# Side-chain replacements in a minibinder against a multiubiquitin domain-containing protein

The target is a multiubiquitin domain-containing protein from Enterobacteriaceae.

Target sequence: MLGKITPSLTGATVKSLAECDFDSNDVWLEMKNEKDKLITDHEHIDLTQPNVERLYTQETSINIIVNAKMRVVNRRVISYWDVVHLAYEHAENKETSIYSVDYAKGPISNPEGSMVDGQYVQLTDGMIFYVTQTDKS

Starting binder: MPPYLYLALKKEKGRAYIETFDIKTSLEEVKKKFIKKLKISEKELKNYTIKRLDGAGNRKTVQ

In silico complex, binder last:
Amino acid sequence: MLGKITPSLTGATVKSLAECDFDSNDVWLEMKNEKDKLITDHEHIDLTQPNVERLYTQETSINIIVNAKMRVVNRRVISYWDVVHLAYEHAENKETSIYSVDYAKGPISNPEGSMVDGQYVQLTDGMIFYVTQTDKS
Amino acid sequence: MPPYLYLALKKEKGRAYIETFDIKTSLEEVKKKFIKKLKISEKELKNYTIKRLDGAGNRKTVQ
Repeated sequence: MLGKITPSLTGATVKSLAECDFDSNDVWLEMKNEKDKLITDHEHIDLTQPNVERLYTQETSINIIVNAKMRVVNRRVISYWDVVHLAYEHAENKETSIYSVDYAKGPISNPEGSMVDGQYVQLTDGMIFYVTQTDKS
Repeated sequence: MPPYLYLALKKEKGRAYIETFDIKTSLEEVKKKFIKKLKISEKELKNYTIKRLDGAGNRKTVQ
């Protein structure tokens, strides 16, 4: 019967139990002699693995570099316009201005790439963004 | 007899720690485990909210 129901434990389940904001908090699995693992909202957590030390939540604080300036971001996922505004605070979506966004040292699944309006990217610590403005006249 | 999942959430921060316990484990034993694991004092643990999740997914604040 269901006497041993361990609910399917995901990053989202942990955040819900902790009553924390999903966008500004991370779930981490601490392993002995290994780097802590980031657990995404949909990722299942197996606490029976060898070397598990702790499962915990932590407010997101990620150091990135935008046009050679260090920035601290408190979200794991940010949009194209979020990145553009980190480079150019007063940037506006105008027909006469185009912003090119490229990045390096991104997540393992997408370590380098470009962004266009409407796209989002997962941040990694030390991720580098290059934002350039091109005027069209 | 499903196992219980306990969460200790620091009241001023969103940081929470999760552990599993047998259903027979008393709350005092749960607190001692968190004290030891978090390396804090019993007084300091009072700055945490403790919640329990049973095997059916029901959750309850127990501190």

Every structure and binding outcome here is a computed prediction, with no measurement behind it.

## Design 1: G14I and K37F

According to the prediction, G14I and K37F made the binder worse at holding the target. In the parent, the starting binder, loop residue Gly14 hydrogen-bonded through its backbone to target Thr57, and helix residue Lys37 bonded to the backbone of target Glu53. Isoleucine restricts a loop and phenylalanine cannot donate that bond, but no reliable complex emerged to test either explanation.

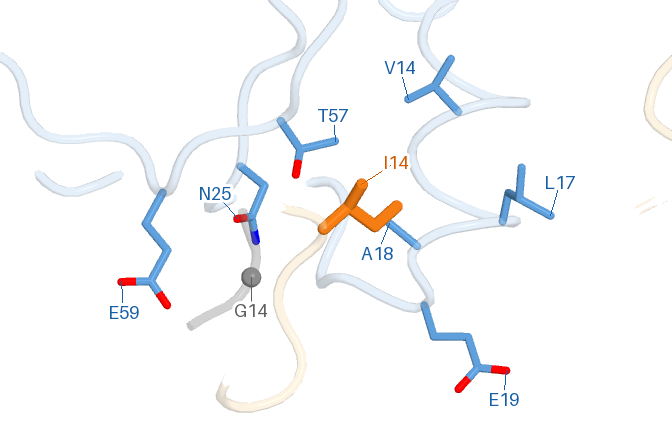
G14I overlaid on the parent's pose near target Thr57 and Glu59, with the old side chain gray, the new one orange and target residues blue. Throughout, dashed lines are the polar contacts of just the one model drawn; the text follows the consensus of the predictions, so the two can differ.

## Design 2: R15W and K51H

With R15W and K51H applied, predicted binding went down. The parent's Arg15, in strand 2, lay against target Tyr56. Its Lys51, in strand 3, bonded to the backbone of target Leu17 and formed a salt bridge with target Glu19. Shorter, mostly neutral histidine may not manage both jobs, although the variant's placement was uncertain.

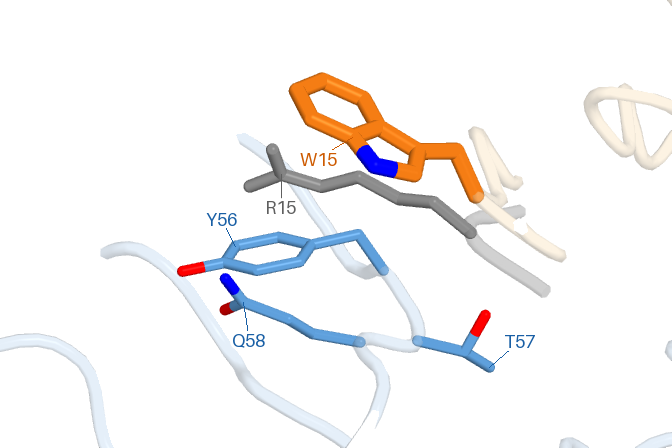
R15W overlaid on the parent's pose beside target Tyr56, Thr57 and Gln58.

## Design 3: P3K, L5F, L7V and Y17W

For the P3K, L5F, L7V and Y17W variant, the modelled interface bound about as before. In binder strand 1, Phe5 added target Pro7 and Leu47 to the existing Leu9 contact, while the smaller Val7 kept target Leu17 but lost Ala18. The binder's Trp17 covered target Arg54 and Tyr56 as tyrosine had. Gains and losses may have cancelled, and the parent stayed.

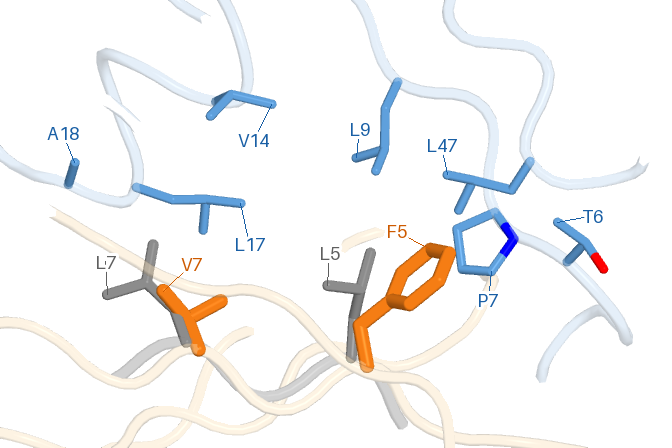
L5F and L7V among target Pro7, Leu9, Leu17 and Leu47.

## Design 4: L5F, E19K, K51L and L53R

L5F, E19K, K51L and L53R were predicted to weaken the binder's hold, and no dependable pose was found. Leucine could not reproduce the polar bonds of binder Lys51, and arginine put a charge where binder Leu53, in strand 3, had met the nonpolar target Leu17. Either could have contributed.

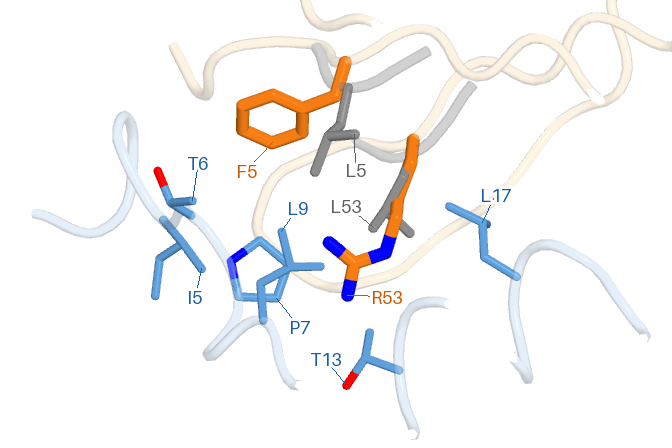
L53R and L5F overlaid on the parent's pose near target Leu9 and Leu17.

## Design 5: P2Y

When P2Y was applied, computed binding stayed essentially flat. The binder's Pro2, in the N-terminal loop, had only grazed target Gly3 and Lys4, and tyrosine found no lasting partner. The replacement was not kept.

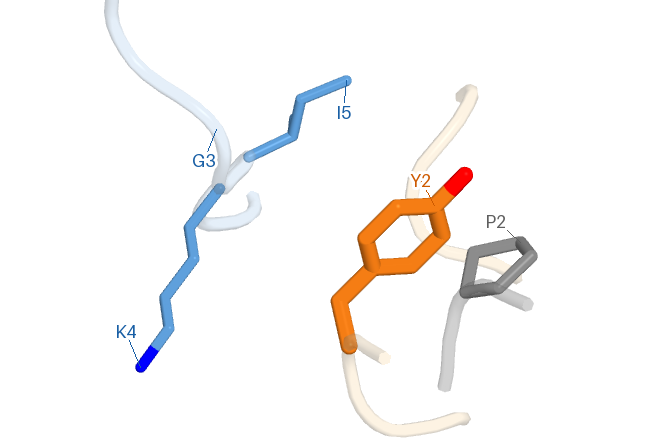
P2Y near target Gly3, Lys4 and Ile5.

## Design 6: L5A, L7V and K51H

For the L5A, L7V and K51H variant, predicted binding was poorer and the pose unresolved. Shortening both strand 1 leucines plausibly thinned the binder's cover of target Leu9, Leu17 and Ala18. Every design lacking binder Lys51 fared worse, though each carried other replacements too.

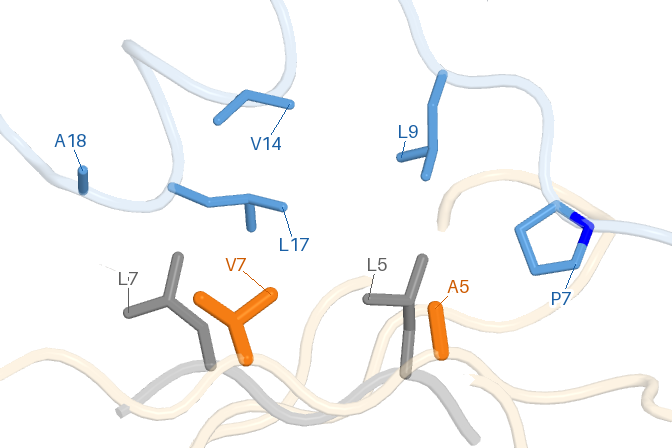
L7V and L5A near target Leu9, Leu17 and Ala18.

## Design 7: M1L and R59H

According to the prediction, M1L and R59H made the binder better at holding the target. Binder position 1 made no stable contact either way. In strand 4, His59 kept arginine's packing on target Leu17 and traded a bond to the backbone of target Ser16 for one to target Glu19. The pose also moved, bringing binder Tyr6 onto target Thr6 and Leu9, so the gain may not have been local. This became the parent.

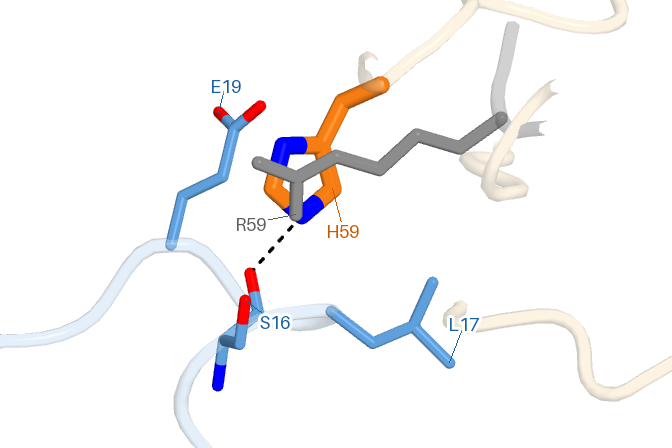
R59H beside target Ser16, Leu17 and Glu19.

## Design 8: L7N, G14S, I18M and I23L

With L7N, G14S, I18M and I23L applied, modelled binding fell, leaving no trustworthy pose. Of the four binder residues, only Ile18 had been firmly engaged, packing from strand 2 against target Val14, Leu17 and Leu55. Flexible methionine may have suited that patch less well, and polar asparagine near target Leu17 may have added a cost.

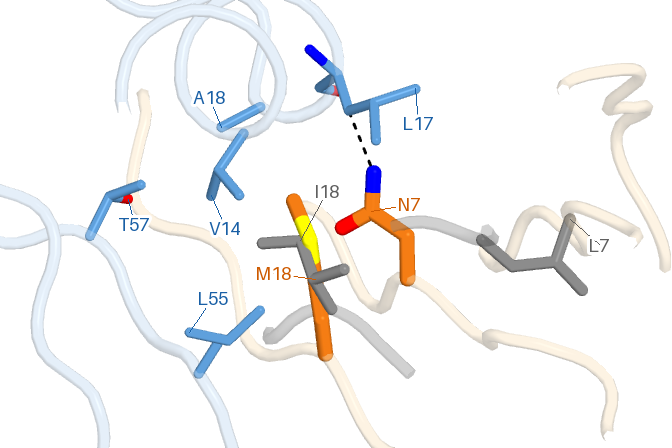
I18M and L7N near target Val14, Leu17 and Leu55.

## Design 9: P2Y, L7F, A16T and G55A

For the P2Y, L7F, A16T and G55A variant, the interface was predicted to bind better. In a shifted pose, binder loop residues Tyr2 and Ala55 gained contacts with target Thr6 and Ile5, respectively, while binder Phe7 had no regular partner. Threonine suits β-strands, and binder Thr16 preserved the backbone pairing with target Thr57. No replacement could be credited alone, and all four were carried forward.

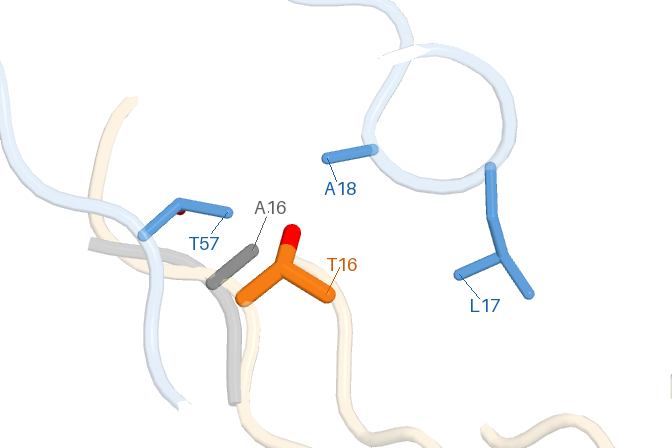
A16T beside target Leu17, Ala18 and Thr57.

## Design 10: K10H, R15Q, T20I and L53I

In the prediction, K10H, R15Q, T20I and L53I made the binder much worse at holding the target. The parent's Lys10, in strand 1, had formed a salt bridge with target Glu19, which histidine would struggle to keep. The other three binder positions had packed on target Tyr56, Leu47 and Leu17, respectively. Without a credible pose, the cause remained open.

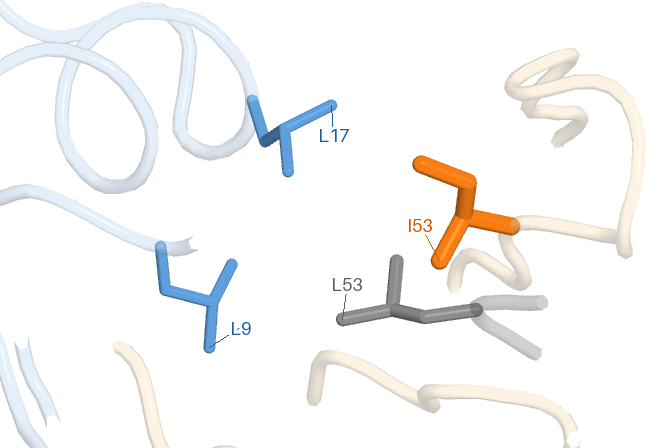
L53I near target Leu9 and Leu17.

## Design 11: K10P

When K10P was applied, predicted binding dropped. Binder position 10 lost its salt bridge and its packing on target Ala18 and Glu19, and the pose moved. Proline has no charge and no backbone NH, so it may have disturbed the strand as well as removing contacts.

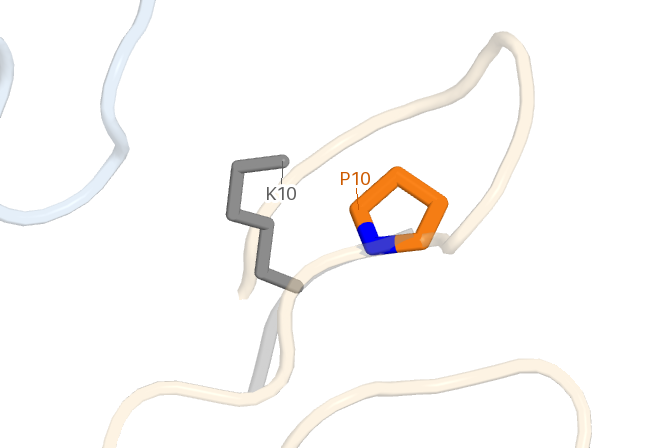
K10P with the old binder overlaid on the new pose and no target residue close enough to draw.

## Design 12: L53A

For the L53A variant, the computed interface bound better. The binder's Ala53 still touched target Leu17, and binder Lys51 now packed there too. The smaller side chain perhaps let strand 3 settle around that leucine, consistent with the poorer designs carrying bulky arginine or isoleucine here. This became the parent.

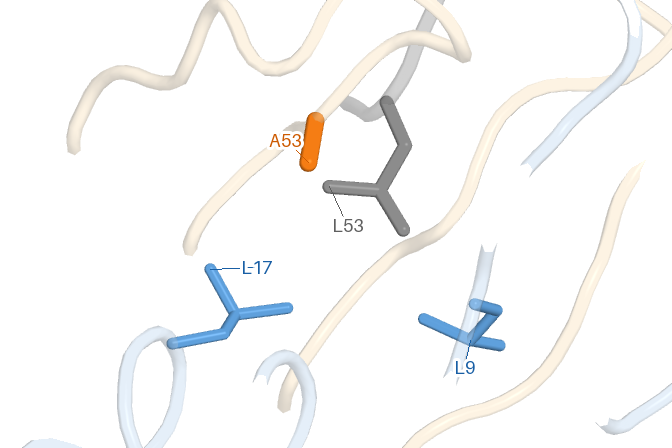
L53A near target Leu9 and Leu17.

## Design 13: A8Q, E19M, L38E and A53E

A8Q, E19M, L38E and A53E left the binder's predicted hold about unchanged. In binder strand 1, Gln8 added hydrogen bonds to target Leu17, Ala18 and Glu19. Binder Met19 gave up a salt bridge to target Arg54, while Glu38 in the binder's helix formed one. Binder Glu53 still met target Leu17, so a longer side chain was tolerable in this combination. The parent stayed.

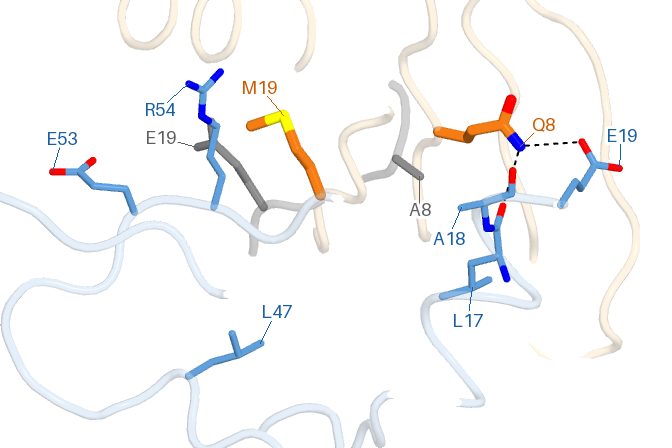
A8Q and E19M near target Ala18, Glu19 and Arg54.

## Design 14: P3E, E19S and A55I

With P3E, E19S and A55I applied, predicted binding went up. The binder shifted, and its loop residue Ile55 lay against target Gly3 and Lys4, where alanine had touched target Pro7. Binder Phe7 and Leu9 both gained target Leu17. Binder Glu3 scarcely reached the target, and Ser19 gave up the bridge to target Arg54, suggesting that new packing outweighed that loss. All three were kept.

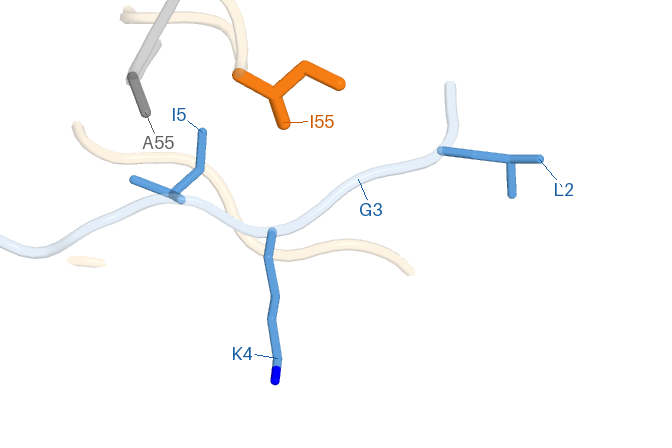
A55I near target Gly3 and Lys4, with the old binder overlaid on the new pose.

## Design 15: Y2N, I18L, F21E and I55A

For the Y2N, I18L, F21E and I55A variant, the modelled interface bound far worse. Binder Leu18 retained its packing and backbone pairing, but the pose changed. Binder Asn2 lost target Leu2, Glu21 in strand 2 lost target Leu47 and Val52, and Ala55 lost target Gly3 and Lys4. Stripping three large nonpolar surfaces together probably accounted for the decline.

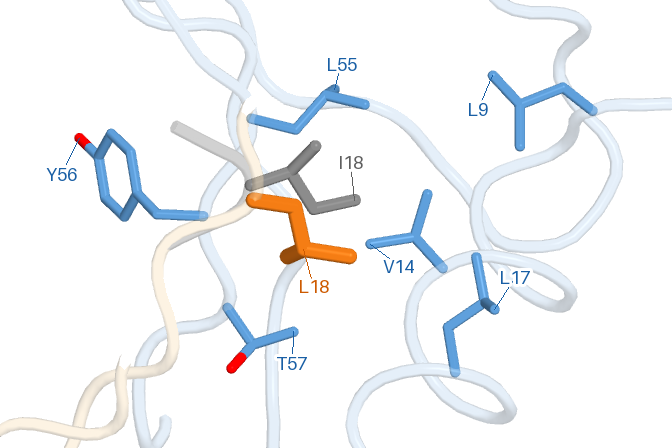
I18L among target Val14, Leu17 and Leu55.

## Design 16: Y2R, T20I and R52K

According to the prediction, Y2R, T20I and R52K greatly weakened the binder's hold. Binder Ile20, in strand 2, gained target Leu47 and Leu55, and binder position 52 stayed out of contact. However, binder Arg2 lost target Leu2, and as the pose moved, binder Ile18 left target Leu17 and binder Phe21 left target Leu47. New packing may have displaced more useful packing.

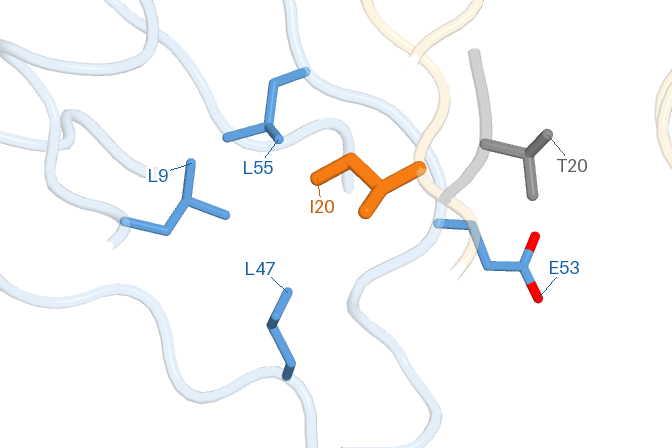
T20I near target Leu47, Glu53 and Leu55.

## Design 17: Y17L

When Y17L was applied, computed binding fell sharply. The binder's Tyr17 had spanned target Arg54 and Tyr56, whereas leucine reached only Tyr56, and neighboring binder Arg15 and Ile18 also lost contacts. A broad aromatic ring seemed important for lying against arginine, in keeping with the tryptophan tolerated in Design 3.

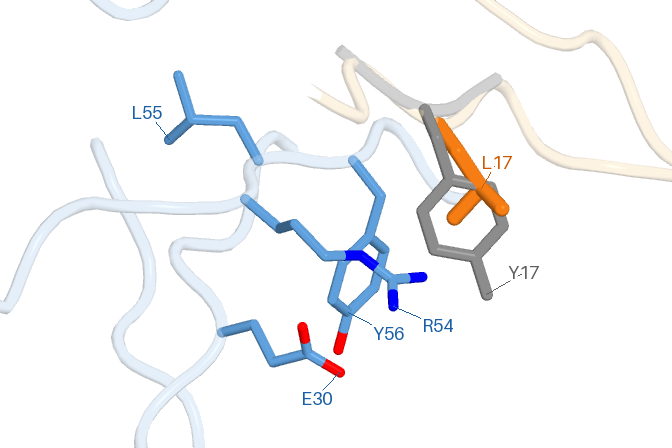
Y17L beside target Arg54 and Tyr56.

## The resulting binder

Design 14 was the best overall, with a confidently modelled interface and far better predicted binding than the start. It carried M1L, P2Y, P3E, L7F, A16T, E19S, L53A, G55I and R59H.

Final binder: LYEYLYFALKKEKGRTYISTFDIKTSLEEVKKKFIKKLKISEKELKNYTIKRADIAGNHKTVQ

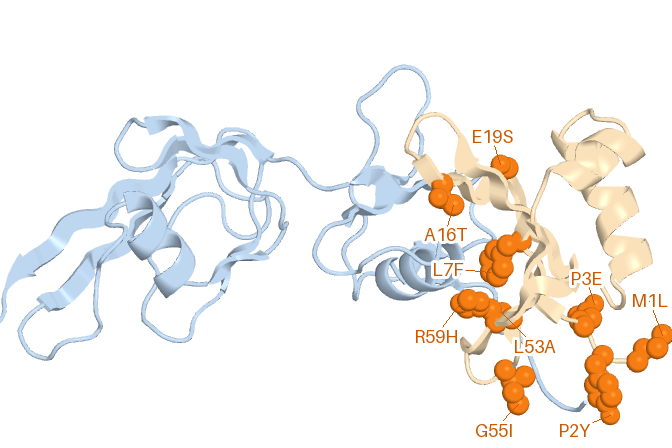
The final complex, with the target pale blue, the binder pale orange and side chains that differ from the start as orange spheres.

## What the target wants from a binder

The predictions favor a binder whose strand 2 pairs with the target's backbone, through binder Thr16 to target Thr57 and binder Ile18 to target Leu55. Between them, binder position 17 appears to need an aromatic ring across target Arg54 and Tyr56.

They also favor nonpolar cover for target Leu17 from binder Phe7, Leu9 and Ile18, with a small alanine at binder position 53. Nearby, binder Lys51 supplies a salt bridge to target Glu19, and binder His59 hydrogen-bonds to target Ser16. Large nonpolar or aromatic side chains at binder positions 2 and 55 cover the target's N-terminus, and binder Phe21 covers target Leu47 and Val52.

The clearest things to avoid in the binder are leucine at position 17 and proline at position 10. Replacing Lys51, introducing Ile20, or making positions 2 and 21 more polar also looked unfavorable, although these were tested only in combination.